Interviewer: The target is a bacterial antibiotic biosynthesis monooxygenase: MIKVGLAVRLEVKPGKEDEIEKLLTSGLTLVNEEAGTVDWFAIRIGPTTFGIFDTFPNDAARQAHLSGRLAGALMAKAGELLSSPPKIEMVDIIAAKMH

The starting nanobody, numbered sequentially along its chain, is: QVQLVESGGGMVQPGGSLRLSCAASGFTVSDYFMAWVRRAPGKGPEWVSTIIATGGLIYYADSVKGRFTISRDNAKNTLYLQMNSLKPEDTALYYCARHKEEGTSTSWLEDWYWGQGTQVTVSS

Predicted structure:
């Protein structure tokens, strides 16, 4: 079951909001290819603040995601779209309600 | 304890190259997010590049992308920044940094350990 995750916060340059949203929306195709990524949520937290929360069964699956095509595609655009580097926190899943 | 010692700065003409080194001690470079941050005269800090613990995820500022390459040598416990096609705008004091917490990256300057910096000057 899921045991670990990533909490990612993306501070977007003013005027790049639509572009980051399009990038995150299109990222679903790439993340769907990742067998080890159980849940993946791209979220909007504020006018220029976006995020990703995702879950994995173990650290090996999480590391595979971090080396994967979605993570690479995001980082290729990060300097252009973000005001600063992504904030990335590796987390343990303490509790989850799954359906 | 944690030490970060930068070297390799200097003066270079536009279009030139430099390789910065950051010798790390007191920790293993592959366990932490590490970064290069620069401060140009009269300007605030700019995050140049960040590399995660495993080396699989790399961030570059738009201003240096395609010209600068971050890397590390785990055997020598050293972080590098290869700087090619240097421009006068790259003139700055360059700092090596390590996040204080393993497996985490934040944009708060106080969350990082810092070296003393190495000066890079690009001028004709």
């Amino acid at each position: 079951m899921i045991k670990v995750g990533l909490a990612v916060r993306l501070e977007v340059k003013p005027g790049k909001e639509d572009e980051i949203e399009k990038l995150l929306t299109s990222g679903l195709t790439l993340v769907n290819e990742e067998a080890g990524t159980v849940d993946w949520f791209a979220i909007r937290i504020g006018p220029t603040t976006f995020g990703i929360f995702d879950t994995f069964p173990n650290d090996a699956a999480r590391q595979a995601h971090l080396s994967g095509r979605l993570a690479g595609a995001l980082m290729a655009k990060a300097g252009e779209l973000l005001s600063s580097p992504p904030k990335i926190e590796m987390v343990d899943i303490i509790a989850a309600k799954m359906h | 304890q944690v030490q970060l010692v930068e070297s390799g700065g200097g003066m270079v003409q536009p279009g030139g190259s430099l390789r910065l080194s950051c010798a790390a001690s007191g920790f293993t470079v592959s366990d932490y997010f590490m970064a290069w941050v620069r401060r140009a005269p009269g300007k605030g800090p700019e995050w140049v590049s960040t590399i995660i613990a495993t080396g699989g995820l790399i961030y570059y500022a738009d201003s240096v992308k395609g010209r600068f390459t971050i890397s590390r040598d785990n055997a020598k416990n050293t972080l590098y920044l290869q700087m090619n096609s240097l421009k006068p705008e790259d003139t700055a004091l360059y700092y090596c940094a390590r996040h204080k917490e393993e497996g985490t990256s934040t944009s708060w300057l106080e969350d990082w350990y810092w070296g003393q910096g190495t000066q890079v000057t690009v001028s004709s």

Designer: Every structure and effect on binding here is computed, not measured.

Interviewer: What happens with G56W, in the binder's CDR2?

Designer: Predicted binding is weaker. The binder's Gly56 has no steady contact with the target, and with tryptophan there the nanobody cannot be placed reliably. Glycine may allow a loop shape that a bulky residue disfavors. The start remains the running best.

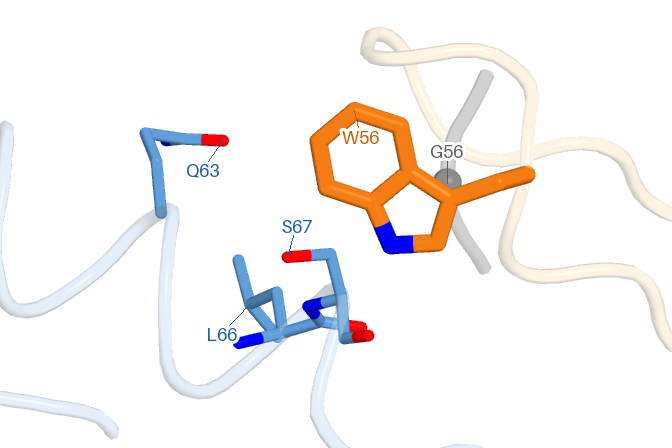
G56W near target Gln63, Leu66 and Ser67, with the old side chain gray, the new one orange and target residues blue. The close-ups each come from a single predicted structure, whose polar contacts are dashed; the discussion ignores those that don't recur across predictions.

Interviewer: And L57W/I58V/Y59N/G103L, across CDR2 and CDR3?

Designer: Predicted affinity falls, so the start stays. Beforehand, binder Leu57 rests on the target's helical Ala71 and Met75, and binder Tyr59 covers target Ala78, Gly79, Ser84 and Pro85. The other two positions only graze the target. The variant's pose is uncertain. Asparagine probably cannot cover what an aromatic ring does, though any of the four changes could contribute.

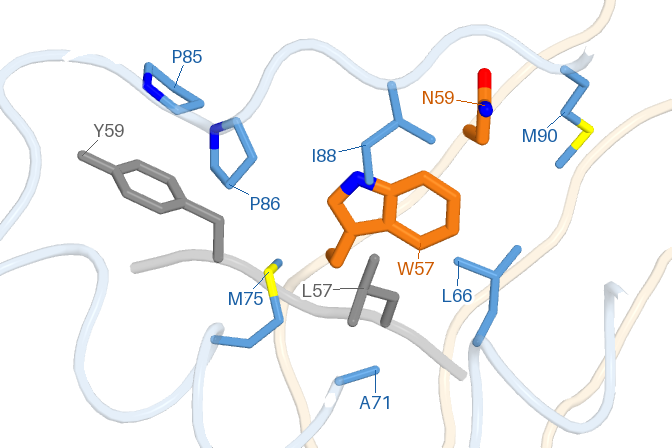
L57W/Y59N with target residues including Ala71, Met75 and Pro85.

Interviewer: What about two tyrosines in CDR2, I52Y/G55Y?

Designer: That gives a large predicted gain and becomes the running best. Neither original residue has a steady partner. Now both rings lie against target Met90, and binder Tyr55 also meets target Gln63 and Leu66. Binder Thr50 picks up target Pro85, while binder Leu57 moves from target Ala71 and Met75 to Leu66. Aromatic rings suit methionine's flexible, nonpolar side chain, which may help, but neither change can be credited alone.

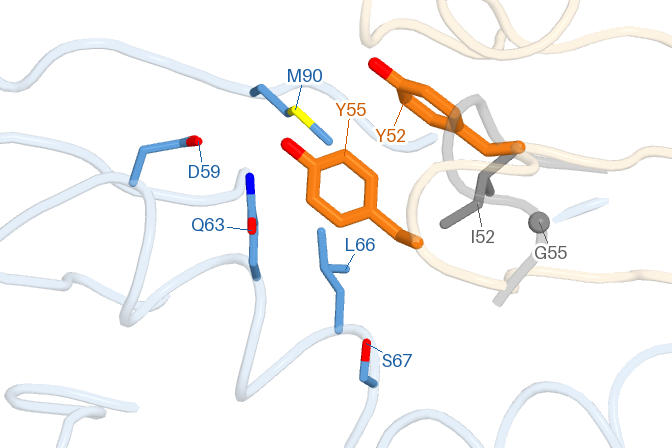
I52Y/G55Y near target Gln63, Leu66 and Met90, with the old binder laid onto the new pose.

Interviewer: How does S105F, in CDR3, fare?

Designer: Predicted affinity decreases sharply, and serine stays. The phenylalanine keeps the backbone hydrogen bond to target Ile88 and adds packing against target Pro85 and Pro86, but binder Tyr52 loses target Met90. Fitting a large ring beside this strand may disturb the neighboring interface, despite the added contacts.

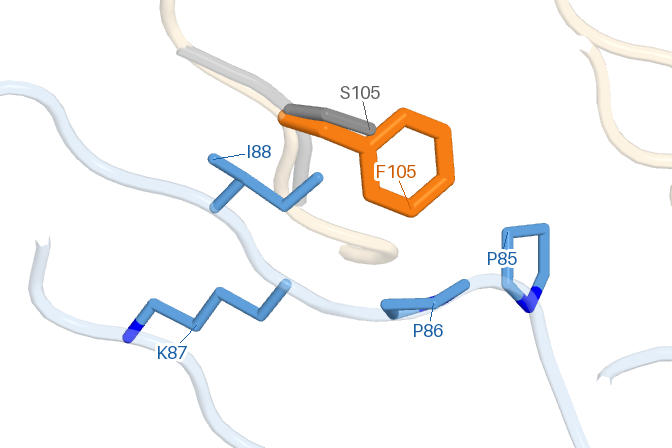
S105F beside target Pro85, Pro86, Lys87 and Ile88.

Interviewer: What comes of T50I/Y55Q/L57Y/Y59V, all in CDR2?

Designer: A large predicted loss, so none is kept. These changes replace the side chains lying on target Gln63, Leu66, Met90 and the patch around Pro85, and no dependable pose emerges. Removing two aromatic rings may cost too much packing, but the individual effects cannot be separated.

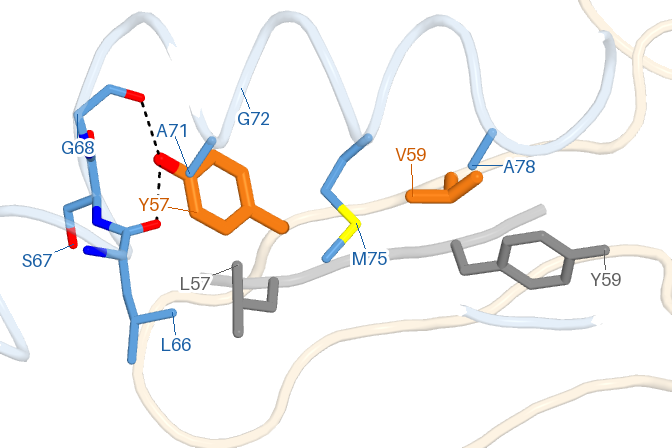
L57Y/Y59V with target residues including Leu66, Met75 and Ala78.

Interviewer: And Y55G/T104G, putting a glycine in both CDR2 and CDR3?

Designer: Predicted binding is much weaker, and the running best stands. Binder position 55 gives up target Gln63, Leu66 and Met90, while binder Leu57 regains target Ala71 and Met75. Binder Thr104 brushes target Ile88 and Glu89, and its replacement brushes only Ile88. The cause could be the lost ring, a floppier CDR3, or both.

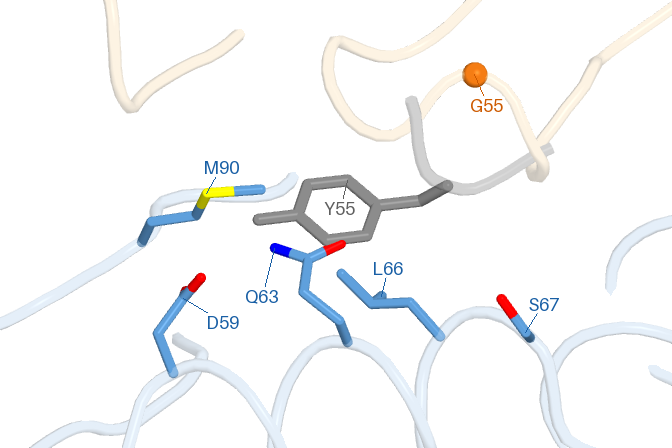
Y55G with target residues including Gln63, Leu66 and Met90.

Interviewer: What does T50G/Y59L/G103D/T106I do to those two loops?

Designer: Predicted affinity falls steeply, and the variant is set aside. In the running best, binder Thr50 and Tyr59 share target Pro85, binder Gly103 forms a backbone hydrogen bond with target Met90, and binder Thr106 leans on target Lys87. The new placement is too uncertain to read contacts from. Thinner packing around the proline is one plausible cause.

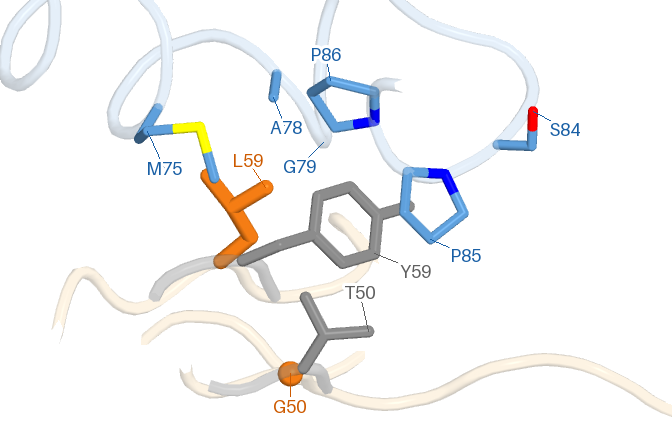
T50G/Y59L near target Ala78, Ser84 and Pro85, with the variant laid onto the earlier design's pose.

Interviewer: How about T50W/Y52L/L57Y/G103L?

Designer: Predicted binding is far weaker, so nothing carries forward. The original binder residues contact target Pro85, Met90 and Leu66, and the variant finds no convincing orientation. Larger rings at binder positions 50 and 57 might crowd the interface, while leucine at 52 removes an aromatic surface.

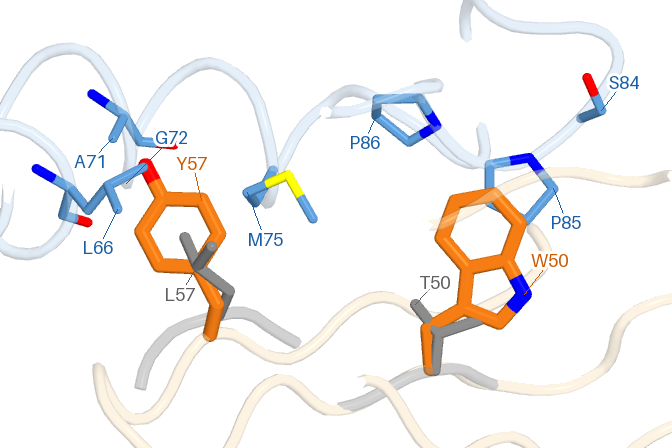
T50W/L57Y near target Leu66, Met75 and Pro85, with the variant laid onto the earlier design's pose.

Interviewer: F33V/L57M/G103I/T104Y involves all three CDRs. What follows?

Designer: Predicted affinity is about the same, and the running best stays. The pose shifts. Binder position 33 loses target Ile88, which binder Met57 now reaches while keeping target Leu66. Neither new CDR3 residue has a steady contact, so the backbone bond to target Met90 goes. Binder Tyr52 trades that methionine for packing and a hydrogen bond at target Pro86, and binder Tyr55 leaves target Gln63 and Leu66. Gains and losses may roughly cancel.

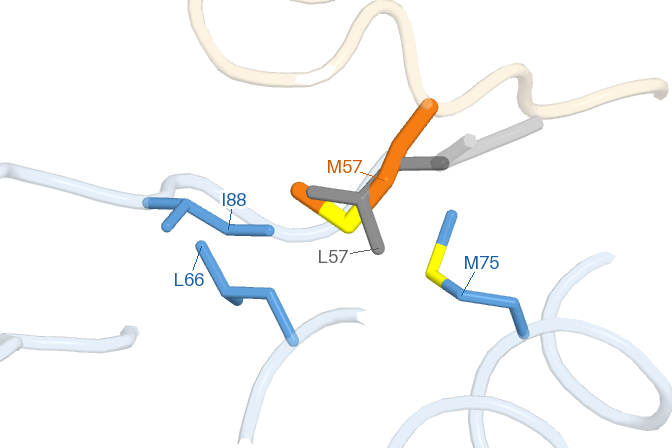
L57M with target Leu66, Met75 and Ile88.

Interviewer: And Y55K/L57D/Y59F/S107T, in CDR2 and CDR3?

Designer: The predicted loss is large, and these changes are dropped. Binder Tyr55 and Leu57 both lie on target Leu66, where charged replacements would probably be costly to bury. Binder Tyr59 also loses its hydroxyl, and binder Ser107, which only skims target Ser84, gains a methyl group. Without a trustworthy pose, the explanation stays tentative.

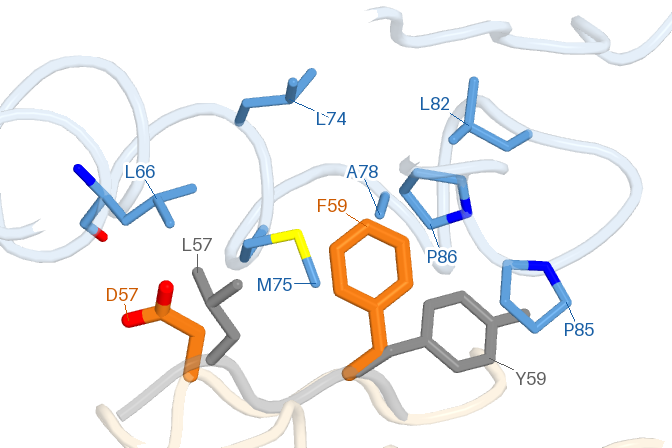
L57D/Y59F near target Leu66, Met75 and Pro85, with the variant laid onto the earlier design's pose.

Interviewer: F33A/Y55G/T106S/W108S shrinks side chains in all three CDRs. What is the result?

Designer: Predicted affinity rises, making this the running best. Binder Ala33 lacks the old contact with target Ile88, and binder Gly55 replaces ring packing with a backbone hydrogen bond to target Gln63. Binder Ser106 still meets target Lys87, while binder position 108 has no steady partner either way. Meanwhile, binder Tyr52 leaves target Met90 to lie against Met75 and Ile88 and hydrogen bond to the Pro86 backbone. Smaller neighbors may let that tyrosine settle in, though no single change is isolated.

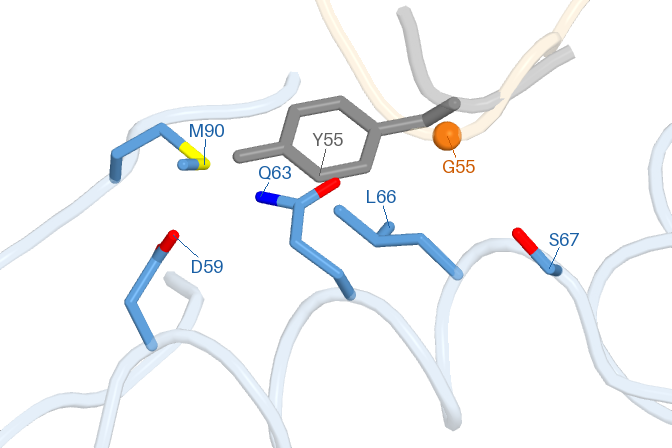
Y55G beside target Gln63, Leu66, Ser67 and Met90.

Interviewer: What does T54G do in CDR2?

Designer: It leaves predicted binding essentially unchanged and is not adopted. Binder Thr54 sits against target Gln63 and Met90, whereas glycine only grazes Gln63. Binder Leu57 gains target Ala71, and binder Thr50 loses target Pro85. The threonine's packing appears dispensable.

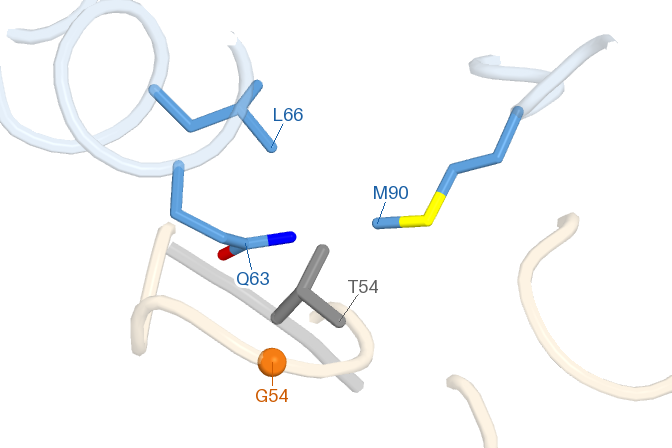
T54G with target Gln63, Leu66 and Met90.

Interviewer: And T54V, at the same position?

Designer: Predicted affinity holds about level, so threonine stays. Valine, similar in shape but nonpolar, keeps target Met90 and exchanges target Gln63 for Leu66. Together with the glycine variant, this suggests that neither the hydroxyl nor the branched shape is essential.

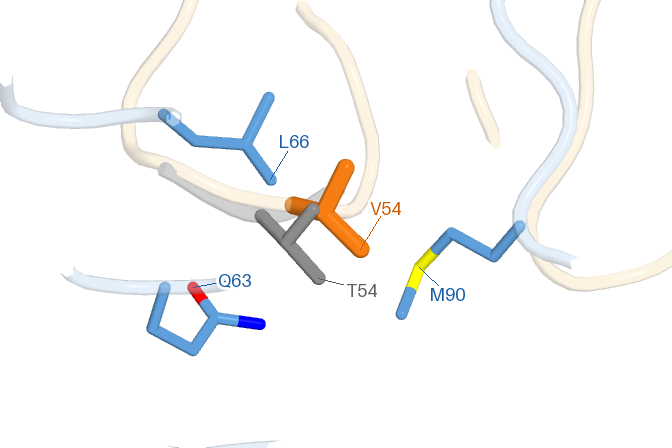
T54V with target Gln63, Leu66 and Met90.

Interviewer: What about S106G, in CDR3?

Designer: Predicted binding is stronger, and this becomes the running best. The serine's packing against target Lys87 dwindles to a light touch. However, binder Gly103 regains its backbone hydrogen bond with target Met90, and binder Ser107 forms a hydrogen bond to target Ser84. Glycine's backbone freedom may let the loop follow the target's strand more closely.

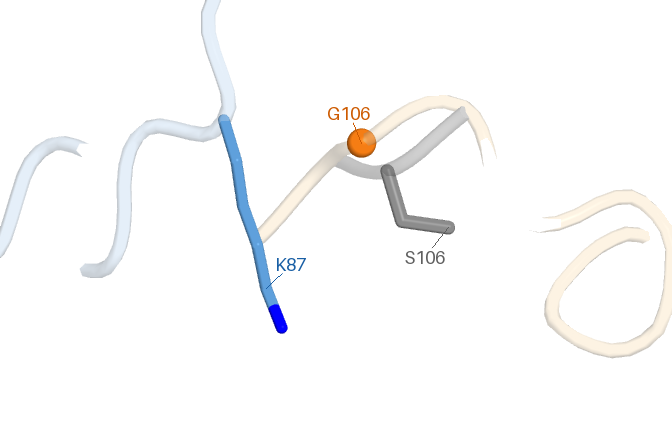
S106G beside target Lys87.

Interviewer: How does L57G/S105R, in CDR2 and CDR3, compare?

Designer: Predicted affinity decreases greatly, and neither change is kept. Binder Leu57 covers target Leu66 and Met75, and binder Ser105 hydrogen bonds to the backbone of target Pro86 and Ile88. The variant has no reliable placement. Glycine removes a nonpolar side chain, while arginine may be too bulky at 105, as phenylalanine seems to be.

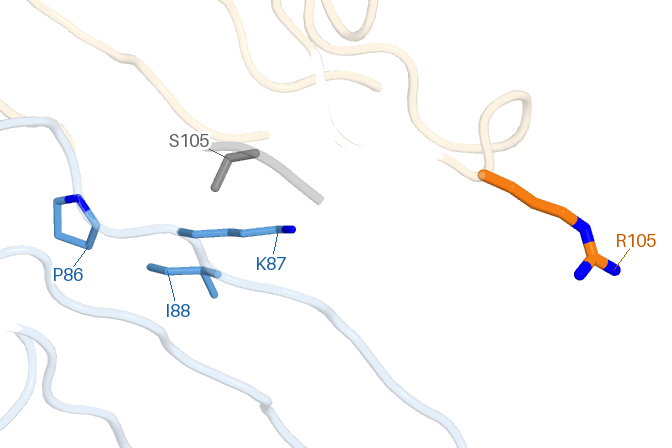
S105R near target Pro86, Lys87 and Ile88, with the variant laid onto the earlier design's pose.

Interviewer: And G55Y/G103T, in the same loops?

Designer: That is a predicted loss, so both glycines stay. Binder Gly55 hydrogen bonds through its backbone to target Gln63 and Ser67, which the tyrosine merely brushes. Binder Thr103 keeps the backbone bond to target Met90, but binder Thr54 loses target Gln63, and binder Ser105 loses its bond to target Pro86. Tyrosine at 55 is part of an earlier predicted gain, so its value may depend on its neighbors, though the change at 103 could also be responsible.

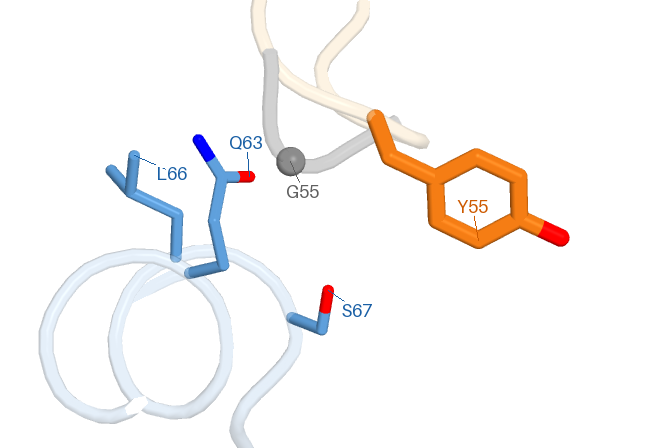
G55Y with target Gln63, Leu66 and Ser67.

Interviewer: Which design is best overall?

Designer: The one carrying F33A/I52Y/T106G/W108S relative to the start, with far stronger predicted binding and a confidently modelled interface: QVQLVESGGGMVQPGGSLRLSCAASGFTVSDYAMAWVRRAPGKGPEWVSTIYATGGLIYYADSVKGRFTISRDNAKNTLYLQMNSLKPEDTALYYCARHKEEGTSGSSLEDWYWGQGTQVTVSS

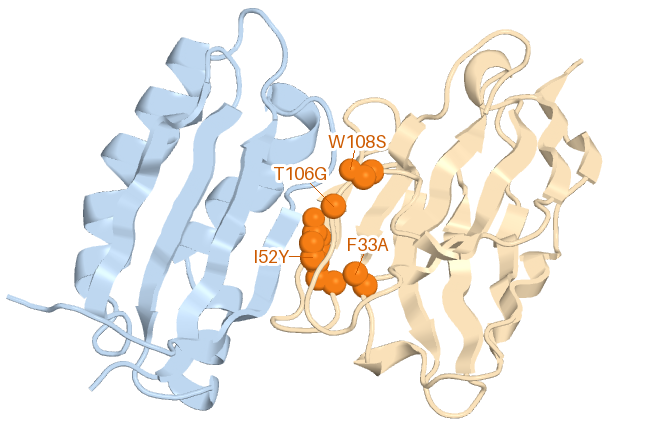
The whole final complex, with the target pale blue, the binder pale orange and side chains that differ from the start as orange spheres.

Interviewer: What does this target want from a binder?

Designer: The predictions favor aromatic and nonpolar packing from CDR2: binder Tyr52 on target Met75 and Ile88, binder Leu57 on target Leu66 and Met75, and binder Tyr59 across target Ala78, Gly79 and Ser84 to Pro86. These positions only change alongside others, so their individual importance is inferred. In the framework, binder Trp47 meets target Pro85, binder Asp62 meets target Gly79 and Glu80, and binder Lys65 bonds to the backbone of target Ala76.

They also favor small residues in CDR3, where binder Gly103, Ser105 and Ser107 hydrogen bond along the target from Ser84 to Met90, apparently helped by glycine at binder position 106. Glycine suits binder position 55 in this setting, and 54 tolerates glycine, valine or threonine. The predictions argue against bulk at binder positions 56 and 105, and against combinations that replace Tyr59 or put charge, glycine or a large ring in place of Leu57.